# Side-chain variants of a nanobody against a Comamonadaceae TNase-like protein

The surface covered by the nanobody (VHH) comprised a helix bearing alanines and charged residues, together with neighbouring tryptophans and loops, on a TNase-like domain-containing protein from Comamonadaceae. All structures and effects on binding described here were computed, not measured.

Target sequence: MLASVFTAVCLAVGVTDGDTIKARCGQPGAYEQVTVRFGGIDAPEQKQAFGQRAKQALSDLVYMKPVKLDCYKQDRYQRHVCNVSTDAAGDVGEAMLRLGMAWWYRHYSNEQTPAARVAYEKAEGDARAAWRGLWSDPHAQAPWEWRRVQRGG

Starting binder sequence: QVQLQESGGGLVQPGGSLRLSCAASGFTVSDYIMSWVRQAPGEGREWVSSIISGGGRTYYADSVKGRFTIARDNVKNTLYLLMDSLKSDDTAVYYCARLDIEPSPPQKVYWGQGTQVTVSS

Predicted complex (target, then binder):
Amino acid sequence: MLASVFTAVCLAVGVTDGDTIKARCGQPGAYEQVTVRFGGIDAPEQKQAFGQRAKQALSDLVYMKPVKLDCYKQDRYQRHVCNVSTDAAGDVGEAMLRLGMAWWYRHYSNEQTPAARVAYEKAEGDARAAWRGLWSDPHAQAPWEWRRVQRGG
Amino acid sequence: QVQLQESGGGLVQPGGSLRLSCAASGFTVSDYIMSWVRQAPGEGREWVSSIISGGGRTYYADSVKGRFTIARDNVKNTLYLLMDSLKSDDTAVYYCARLDIEPSPPQKVYWGQGTQVTVSS
């Protein structure tokens, strides 16, 4: 039973897509599984182009590894919205941006520290400039545009 | 109307040097991410180098680091690729590209006509 705001080291036991994981938190005999939505990024949907590549990139970074969760709200789907880091990769959301596998979600950037906003902007910019991942295909579609088209407008 | 015109290609011996130019019209080069991309015969496009808008930070593919330099002249509205220590693997058509800064993918890319670089031993 974790609050909406918490910090913990958990085990990433599942990767749903490029911005959502399942983490096992707590102590032996009292583990709790939480669904974590990465704050500050938006990744391609599973059925969208690059969706599986984004999922695989996130899995390579976090699957079955300790993750530090800094969770600051829950969304309407009861997912914990968190900043996620590992010892090897540091800020995992930033790493996904640098790989060109996610988009910096500026609409909610006021929820990030000034340092995180600078880092996320730079990571996305580096990926764009070096034609990484999503940015290597000038016909790739933004996940929010793809979702809008799926809803019929 | 966006136009990009490359020039400066040619035939060069291994170890030689060339300077490619990309004259731009219809926009200001310092407002956009500008890139060089090359395509060798029978291969896909290979990104070579970029220079970002504003402060002009530069990026290079591993295959050209230390040998190529991207630059721009904002007065002449021209992008350059300075190529040193050329190798036969550098033989390709070189394209100048403008990347629009979009809030989302896809990036809109405007391409030039290309200029041929041939490095023959």

Residues were numbered sequentially along each chain, not by an antibody scheme. In the starting model, binder Ser35, Val37, Trp47, Val109 and Trp111 surrounded target Trp131, while CDR2 met the helix at target Asp126 and Ala129. Each round made one swap in the template, the best binder up to that point.

## 1. Tyrosine 59 to lysine

After the swap of tyrosine 59 to lysine, the binder was predicted to hold the target more loosely than the template did. This CDR2 tyrosine had hydrogen-bonded to target Asp126 and rested against Asp126 and Ala129. The variant could not be placed reliably, suggesting that a complementary charge was no substitute for the ring and hydroxyl.

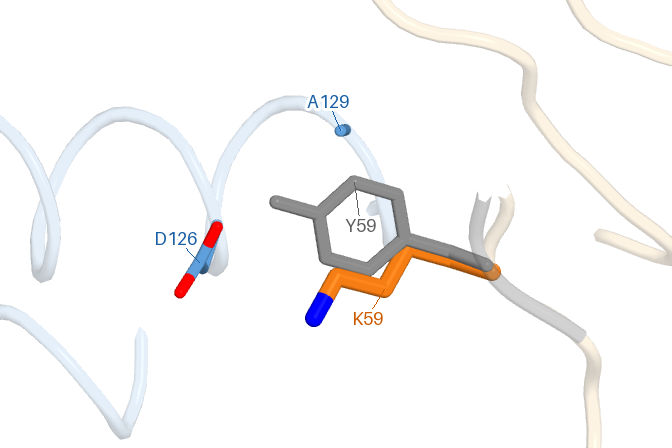
Tyrosine 59 (gray) to lysine (orange), with target Asp126 and Ala129 in blue. In every panel, a dashed line is a polar contact in that particular model; the discussion ignores those that don't recur across predictions.

## 2. Serine 104 to histidine

Predicted binding was essentially unchanged by serine 104 to histidine. Either residue at this CDR3 position only grazed target Trp144, so little seemed to depend on it in this pose. Binder Val109 lost its contact with target Trp131, and the template was retained.

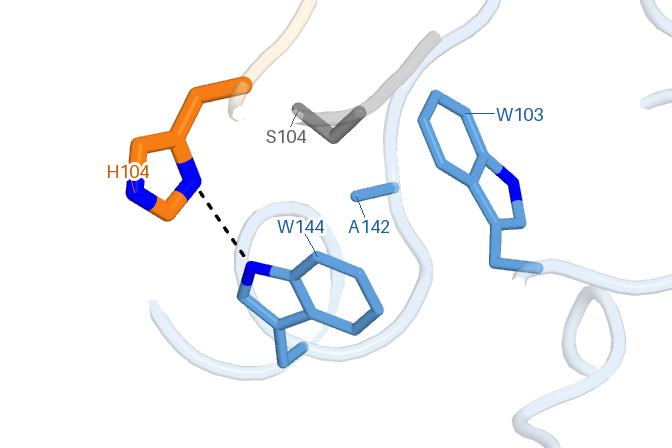
Serine 104 to histidine, near target Trp103, Ala142 and Trp144.

## 3. Proline 106 to aspartate

The proline 106 to aspartate variant had lower predicted affinity than the template. The CDR3 proline had lain against target Pro138 and His139. Losing that packing to a small, charged group may have been responsible, but no dependable pose was obtained.

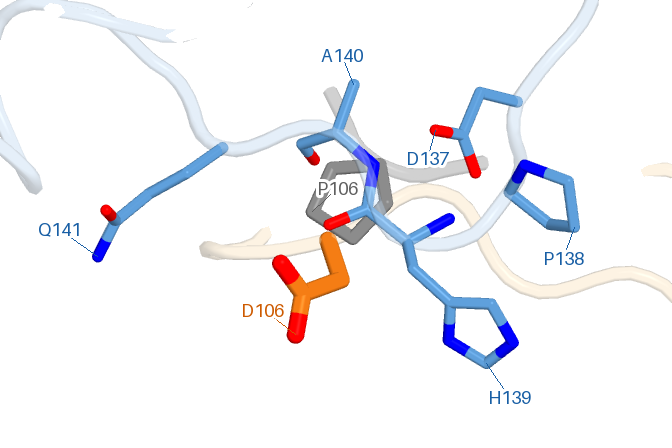
Proline 106 to aspartate, overlaid on the template pose near target Pro138 and His139.

## 4. Tyrosine 59 to arginine

With tyrosine 59 changed to arginine, modelled binding fell. As with lysine, the complex was uncertain. Both results suggested that target Asp126 and Ala129 were better served by a flat ring with a hydroxyl than by a flexible cation.

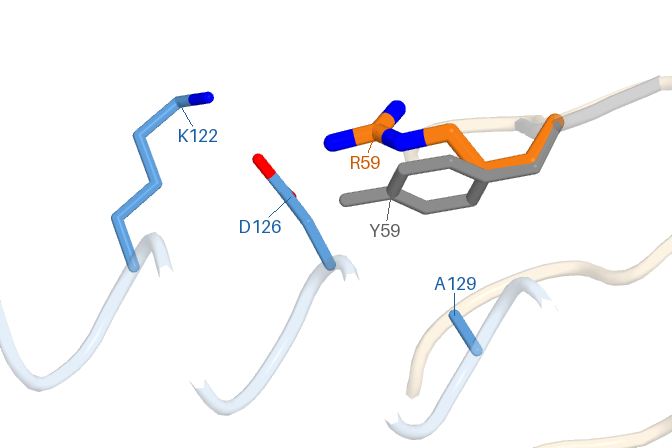
Tyrosine 59 to arginine, overlaid on the template pose near target Lys122, Asp126 and Ala129.

## 5. Proline 105 to glycine

After proline 105 to glycine, the binder was predicted to grip far more tightly, and this variant became the template. The proline had contacted target Trp103, Ala140, Gln141 and Ala142. In a shifted pose, the glycine backbone hydrogen-bonded to target Arg128, which lost its bond to the backbone of binder Glu102. Binder Tyr59 also reached target Ala130. Removing proline's restrictive ring probably let CDR3 settle more favorably.

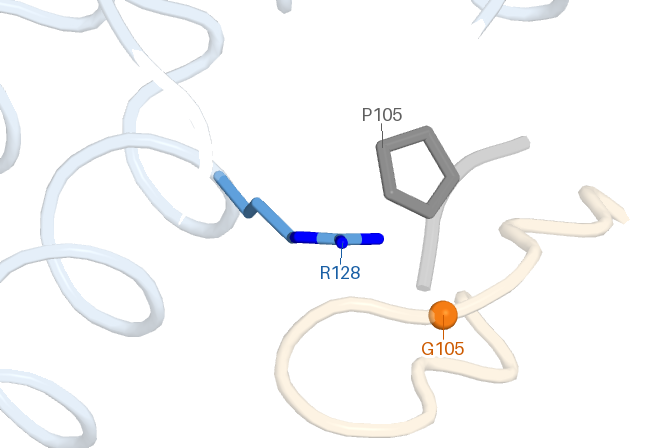
Proline 105 to glycine beside target Arg128, with the earlier binder overlaid on the new pose.

## 6. Serine 104 to asparagine

Computed binding was much the same for serine 104 to asparagine, which was not carried forward. In the new template, the serine touched target Arg106 and hydrogen-bonded to the backbone of target Trp104 and Arg106. Asparagine lacked those bonds but lay against target Arg106 and Trp144, perhaps an even trade.

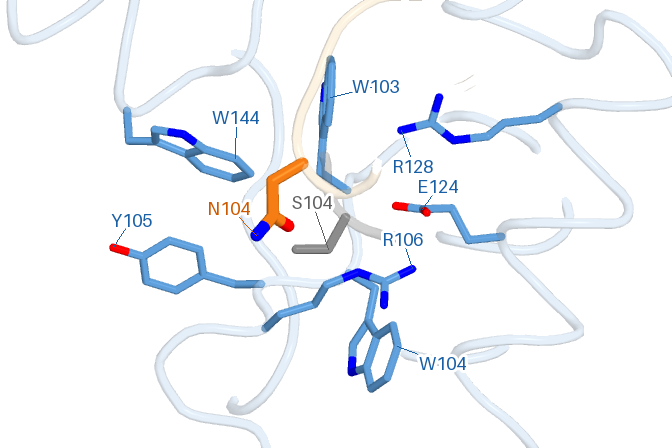
Serine 104 to asparagine, near target Trp104, Arg106 and Trp144.

## 7. Leucine 99 to isoleucine

Relative to the template, leucine 99 to isoleucine gave lower predicted affinity. Both isomers packed against target Trp131 from CDR3, and binder Gln107 gained contact with target Arg128. The contacts did not explain the decline, although branching nearer the backbone may have fitted less well.

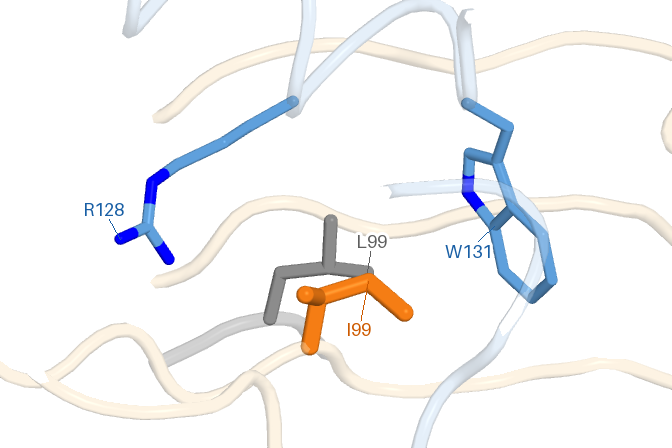
Leucine 99 to isoleucine, beside target Arg128 and Trp131.

## 8. Leucine 99 to valine

With leucine 99 changed to valine, predicted binding dropped. Valine still touched target Trp131. Because valine and isoleucine both branch at the beta carbon, the pair suggested that leucine's shape mattered beyond its hydrophobicity.

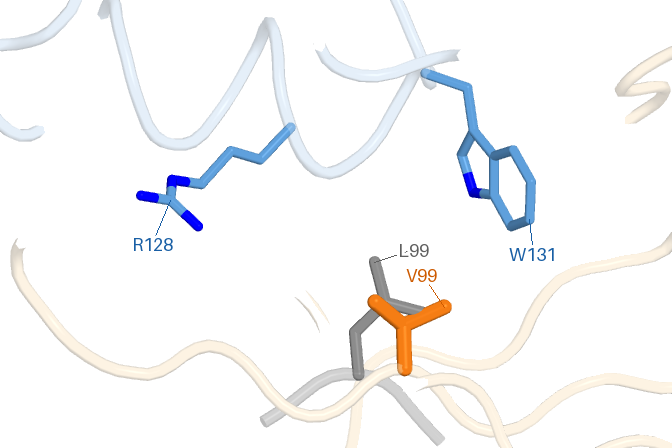
Leucine 99 to valine, beside target Arg128 and Trp131.

## 9. Isoleucine 101 to valine

After isoleucine 101 to valine, the binder was expected to hold about as tightly as the template, which was kept. Both side chains rested on target Arg128, so the extra carbon of this CDR3 isoleucine appeared dispensable.

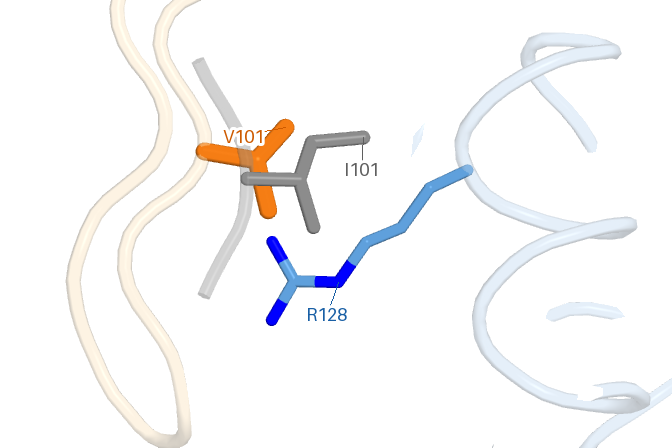
Isoleucine 101 to valine, beside target Arg128.

## 10. Isoleucine 101 to aspartate

Modelled binding was impaired by isoleucine 101 to aspartate. Packing against target Arg128 disappeared and the aspartate found no lasting partner, although binder Ser50 gained packing against target Ala129. The arginine apparently served here as a surface to lean on more than as a charge to pair with.

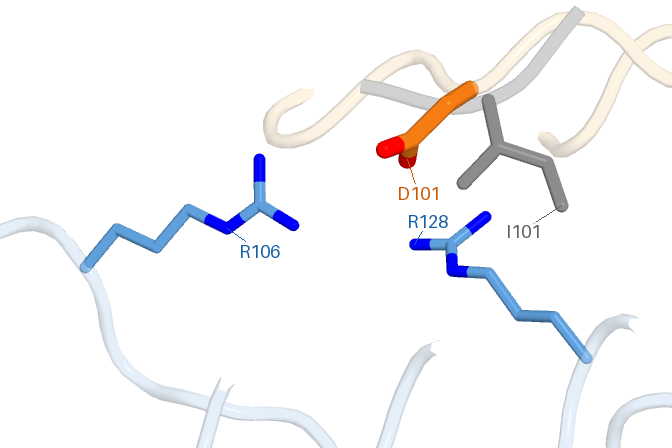
Isoleucine 101 to aspartate, near target Arg106 and Arg128.

## 11. Serine 104 to tyrosine

The serine 104 to tyrosine variant had lower computed affinity. The ring lay against target Arg106 and His107, but serine's hydrogen bonds to the target backbone were gone. Since asparagine had shed those bonds without evident cost, tyrosine's bulk was the likelier cause.

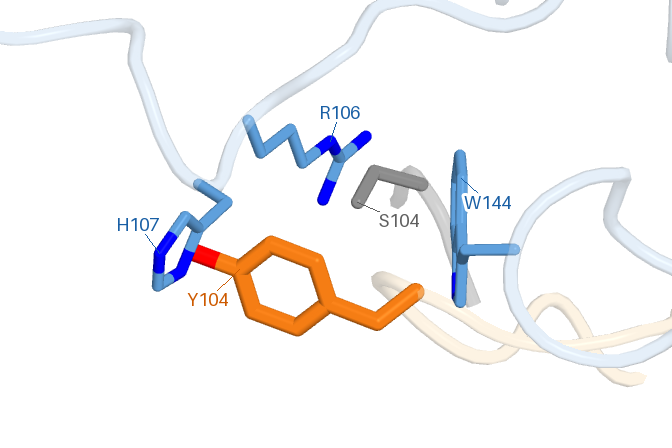
Serine 104 to tyrosine near target Arg106, His107 and Trp144, with the earlier binder overlaid on the new pose.

## 12. Proline 106 to arginine

With proline 106 changed to arginine, predicted binding rose sharply, and the variant became the template. The proline had by now only brushed target Arg128, and the arginine only brushed target Trp103 and Trp144. Elsewhere, binder Ile33 gained packing against target Arg128, and binder Ser50 against target Ala129. The arginine's own contacts did not account for the gain, which may have come from a freer loop letting the binder seat more closely.

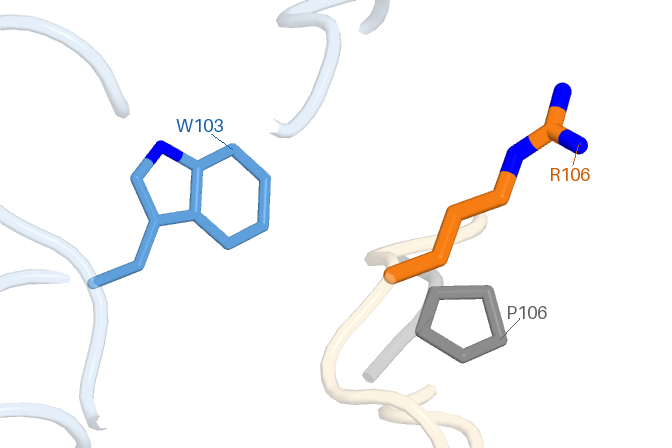
Binder proline 106 to arginine, near target Trp103.

## 13. Serine 50 to tryptophan

After serine 50 to tryptophan, the predicted hold on the target was far looser. This CDR2 serine had sat against target Ala129 and hydrogen-bonded to its backbone. No trustworthy pose emerged for the variant, plausibly because there was no room for an indole so near the helix.

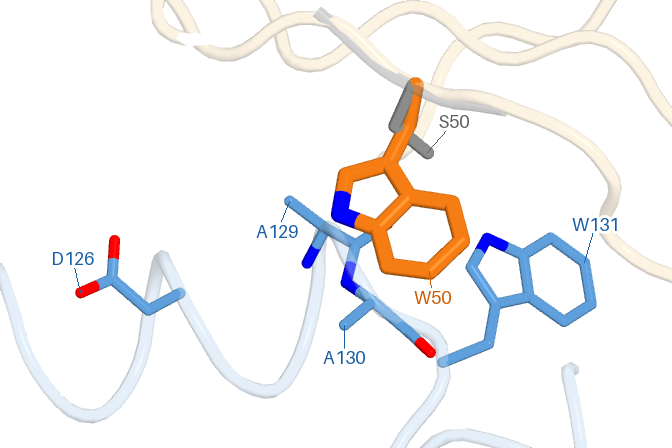
Serine 50 to tryptophan, overlaid on the template pose near target Ala129, Ala130 and Trp131.

## 14. Isoleucine 101 to glutamate

Predicted binding was severely impaired by isoleucine 101 to glutamate. The glutamate formed a salt bridge with target Arg106, and the backbone of binder Ser104 gained a hydrogen bond to target Trp144. However, packing against target Arg128 was lost and the carboxylate lay close to target Glu124. Lost packing and charge repulsion probably outweighed the new bonds.

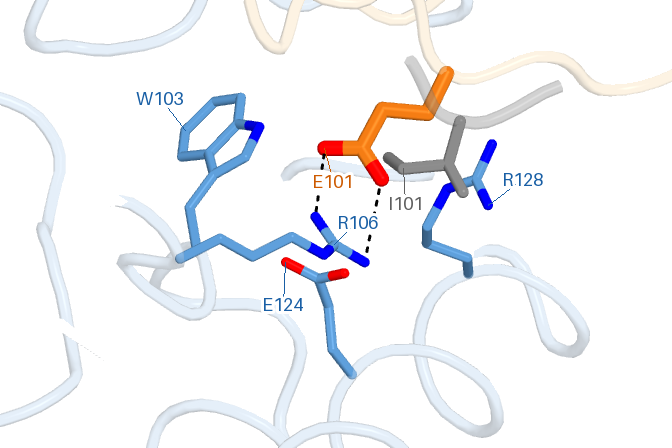
Isoleucine 101 to glutamate, among target Arg106, Glu124 and Arg128.

## 15. Serine 50 to tyrosine

For serine 50 to tyrosine, modelled affinity was far lower than the template's. Tyrosine touched target Asp126 and Ala129, exchanging serine's hydrogen bond to Ala129 for bonds to the Asp126 side chain and backbone. The pose moved, and CDR3 gained contacts with target Trp135, His139 and Ala142. Meanwhile, binder Ile33 left target Arg128 and Ala129, and binder Ser35 lost its hydrogen bond to target Trp131. The large ring seemed to have levered CDR1 out of position.

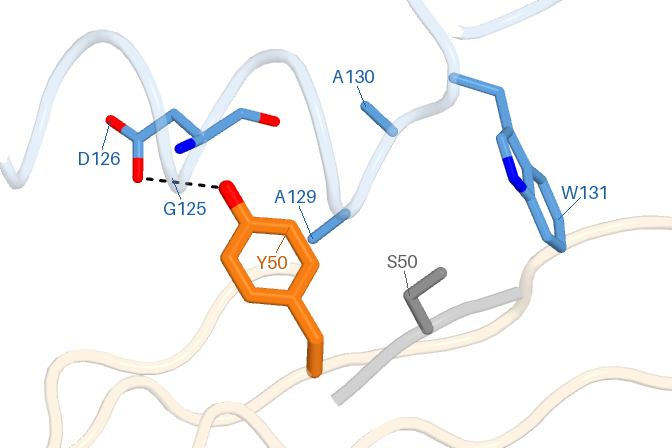
Serine 50 to tyrosine, near target Asp126, Ala129 and Trp131.

## 16. Isoleucine 101 to valine

With isoleucine 101 changed to valine, now alongside binder Arg106, predicted binding stayed level. As in round 9, valine preserved the contact with target Arg128, and the template was left as it was.

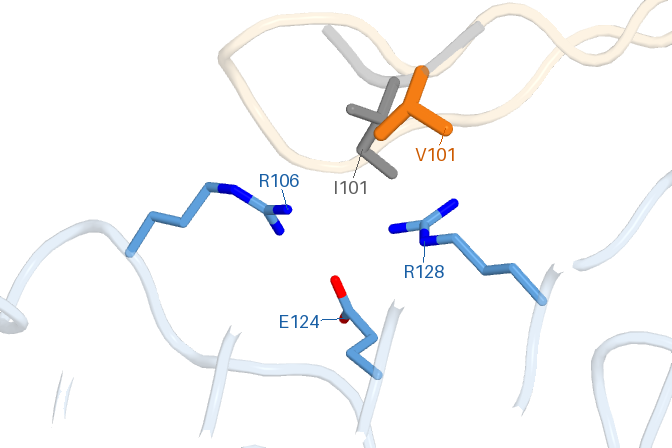
Isoleucine 101 to valine, near target Arg106, Glu124 and Arg128.

## 17. Glycine 105 to tryptophan

After glycine 105 to tryptophan, the binder was predicted to hold about as tightly as before, and glycine was retained. Glycine had only skimmed target Trp103, Arg106 and Trp144, whereas tryptophan packed against the latter two and formed a backbone-to-backbone hydrogen bond with target Ala142. Binder Ile101 reached target Trp103 and Trp135, and binder Arg106 bonded to the backbone of target His139, but binder Gln107 lost its hydrogen bond to target Arg128. Tolerance of such different sizes suggested that round 5 owed more to removing proline than to glycine itself.

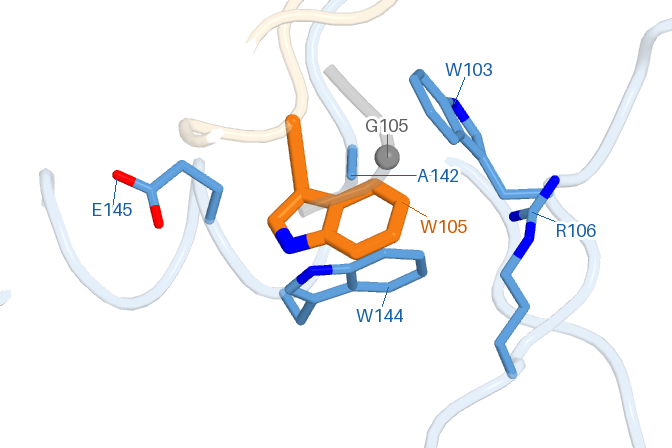
Glycine 105 to tryptophan near target Arg106, Ala142 and Trp144, with the earlier binder overlaid on the new pose.

## 18. Isoleucine 101 to lysine

Computed binding was impaired by isoleucine 101 to lysine. Lysine kept the contact with target Arg128, added packing against target Glu124 and Trp135, and formed a salt bridge with Glu124. Binder Gln107 also gained packing against target Arg128. These contacts left the decline unexplained, though partly burying a charge may have cost more than the bridge returned.

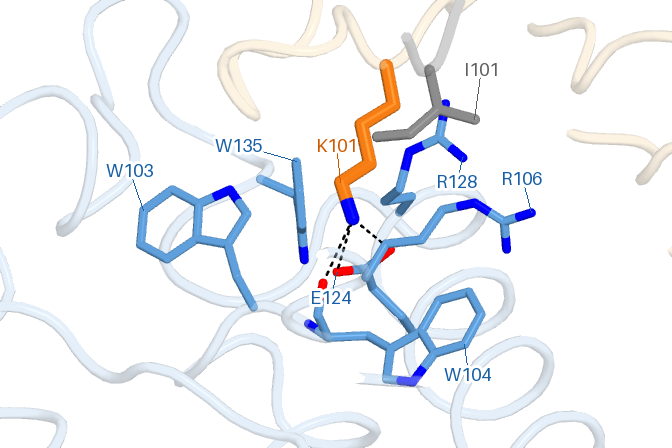
Isoleucine 101 to lysine, among target Glu124, Arg128 and Trp135.

## The resulting design and the target's preferences

The best design carried proline 105 to glycine and proline 106 to arginine, and was predicted to bind far better than the starting nanobody, with a confidently modelled interface.

Final binder sequence: QVQLQESGGGLVQPGGSLRLSCAASGFTVSDYIMSWVRQAPGEGREWVSSIISGGGRTYYADSVKGRFTIARDNVKNTLYLLMDSLKSDDTAVYYCARLDIEPSGRQKVYWGQGTQVTVSS

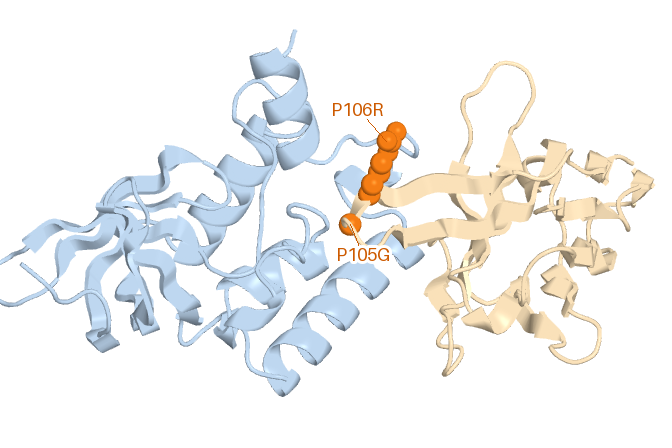
The whole final complex, with the target pale blue, the binder pale orange and the changed binder positions 105 and 106 as orange spheres.

The predictions favored a binder that enclosed target Trp131 with hydrophobic Val37, Trp47, Leu99 and Trp111, plus a hydrogen bond from Ser35. Along the helix, binder Arg57 and Tyr59 engaged target Asp126, binder Ile33 and Ser50 met target Ala129, and binder Ile101 and Gln107 contacted target Arg128.

Among the binder positions varied, the models preferred a small serine at 50, tyrosine at 59, leucine at 99 and an aliphatic isoleucine or valine at 101. The large gains came from replacing proline with glycine at 105, where tryptophan later served about as well, and with arginine at 106. The predictions disfavored bulky aromatics at 50, cations at 59, beta branching at 99, either charge at 101, tyrosine at 104 and, in the starting design, aspartate at 106. Added salt bridges or contacts did not by themselves signal tighter predicted binding.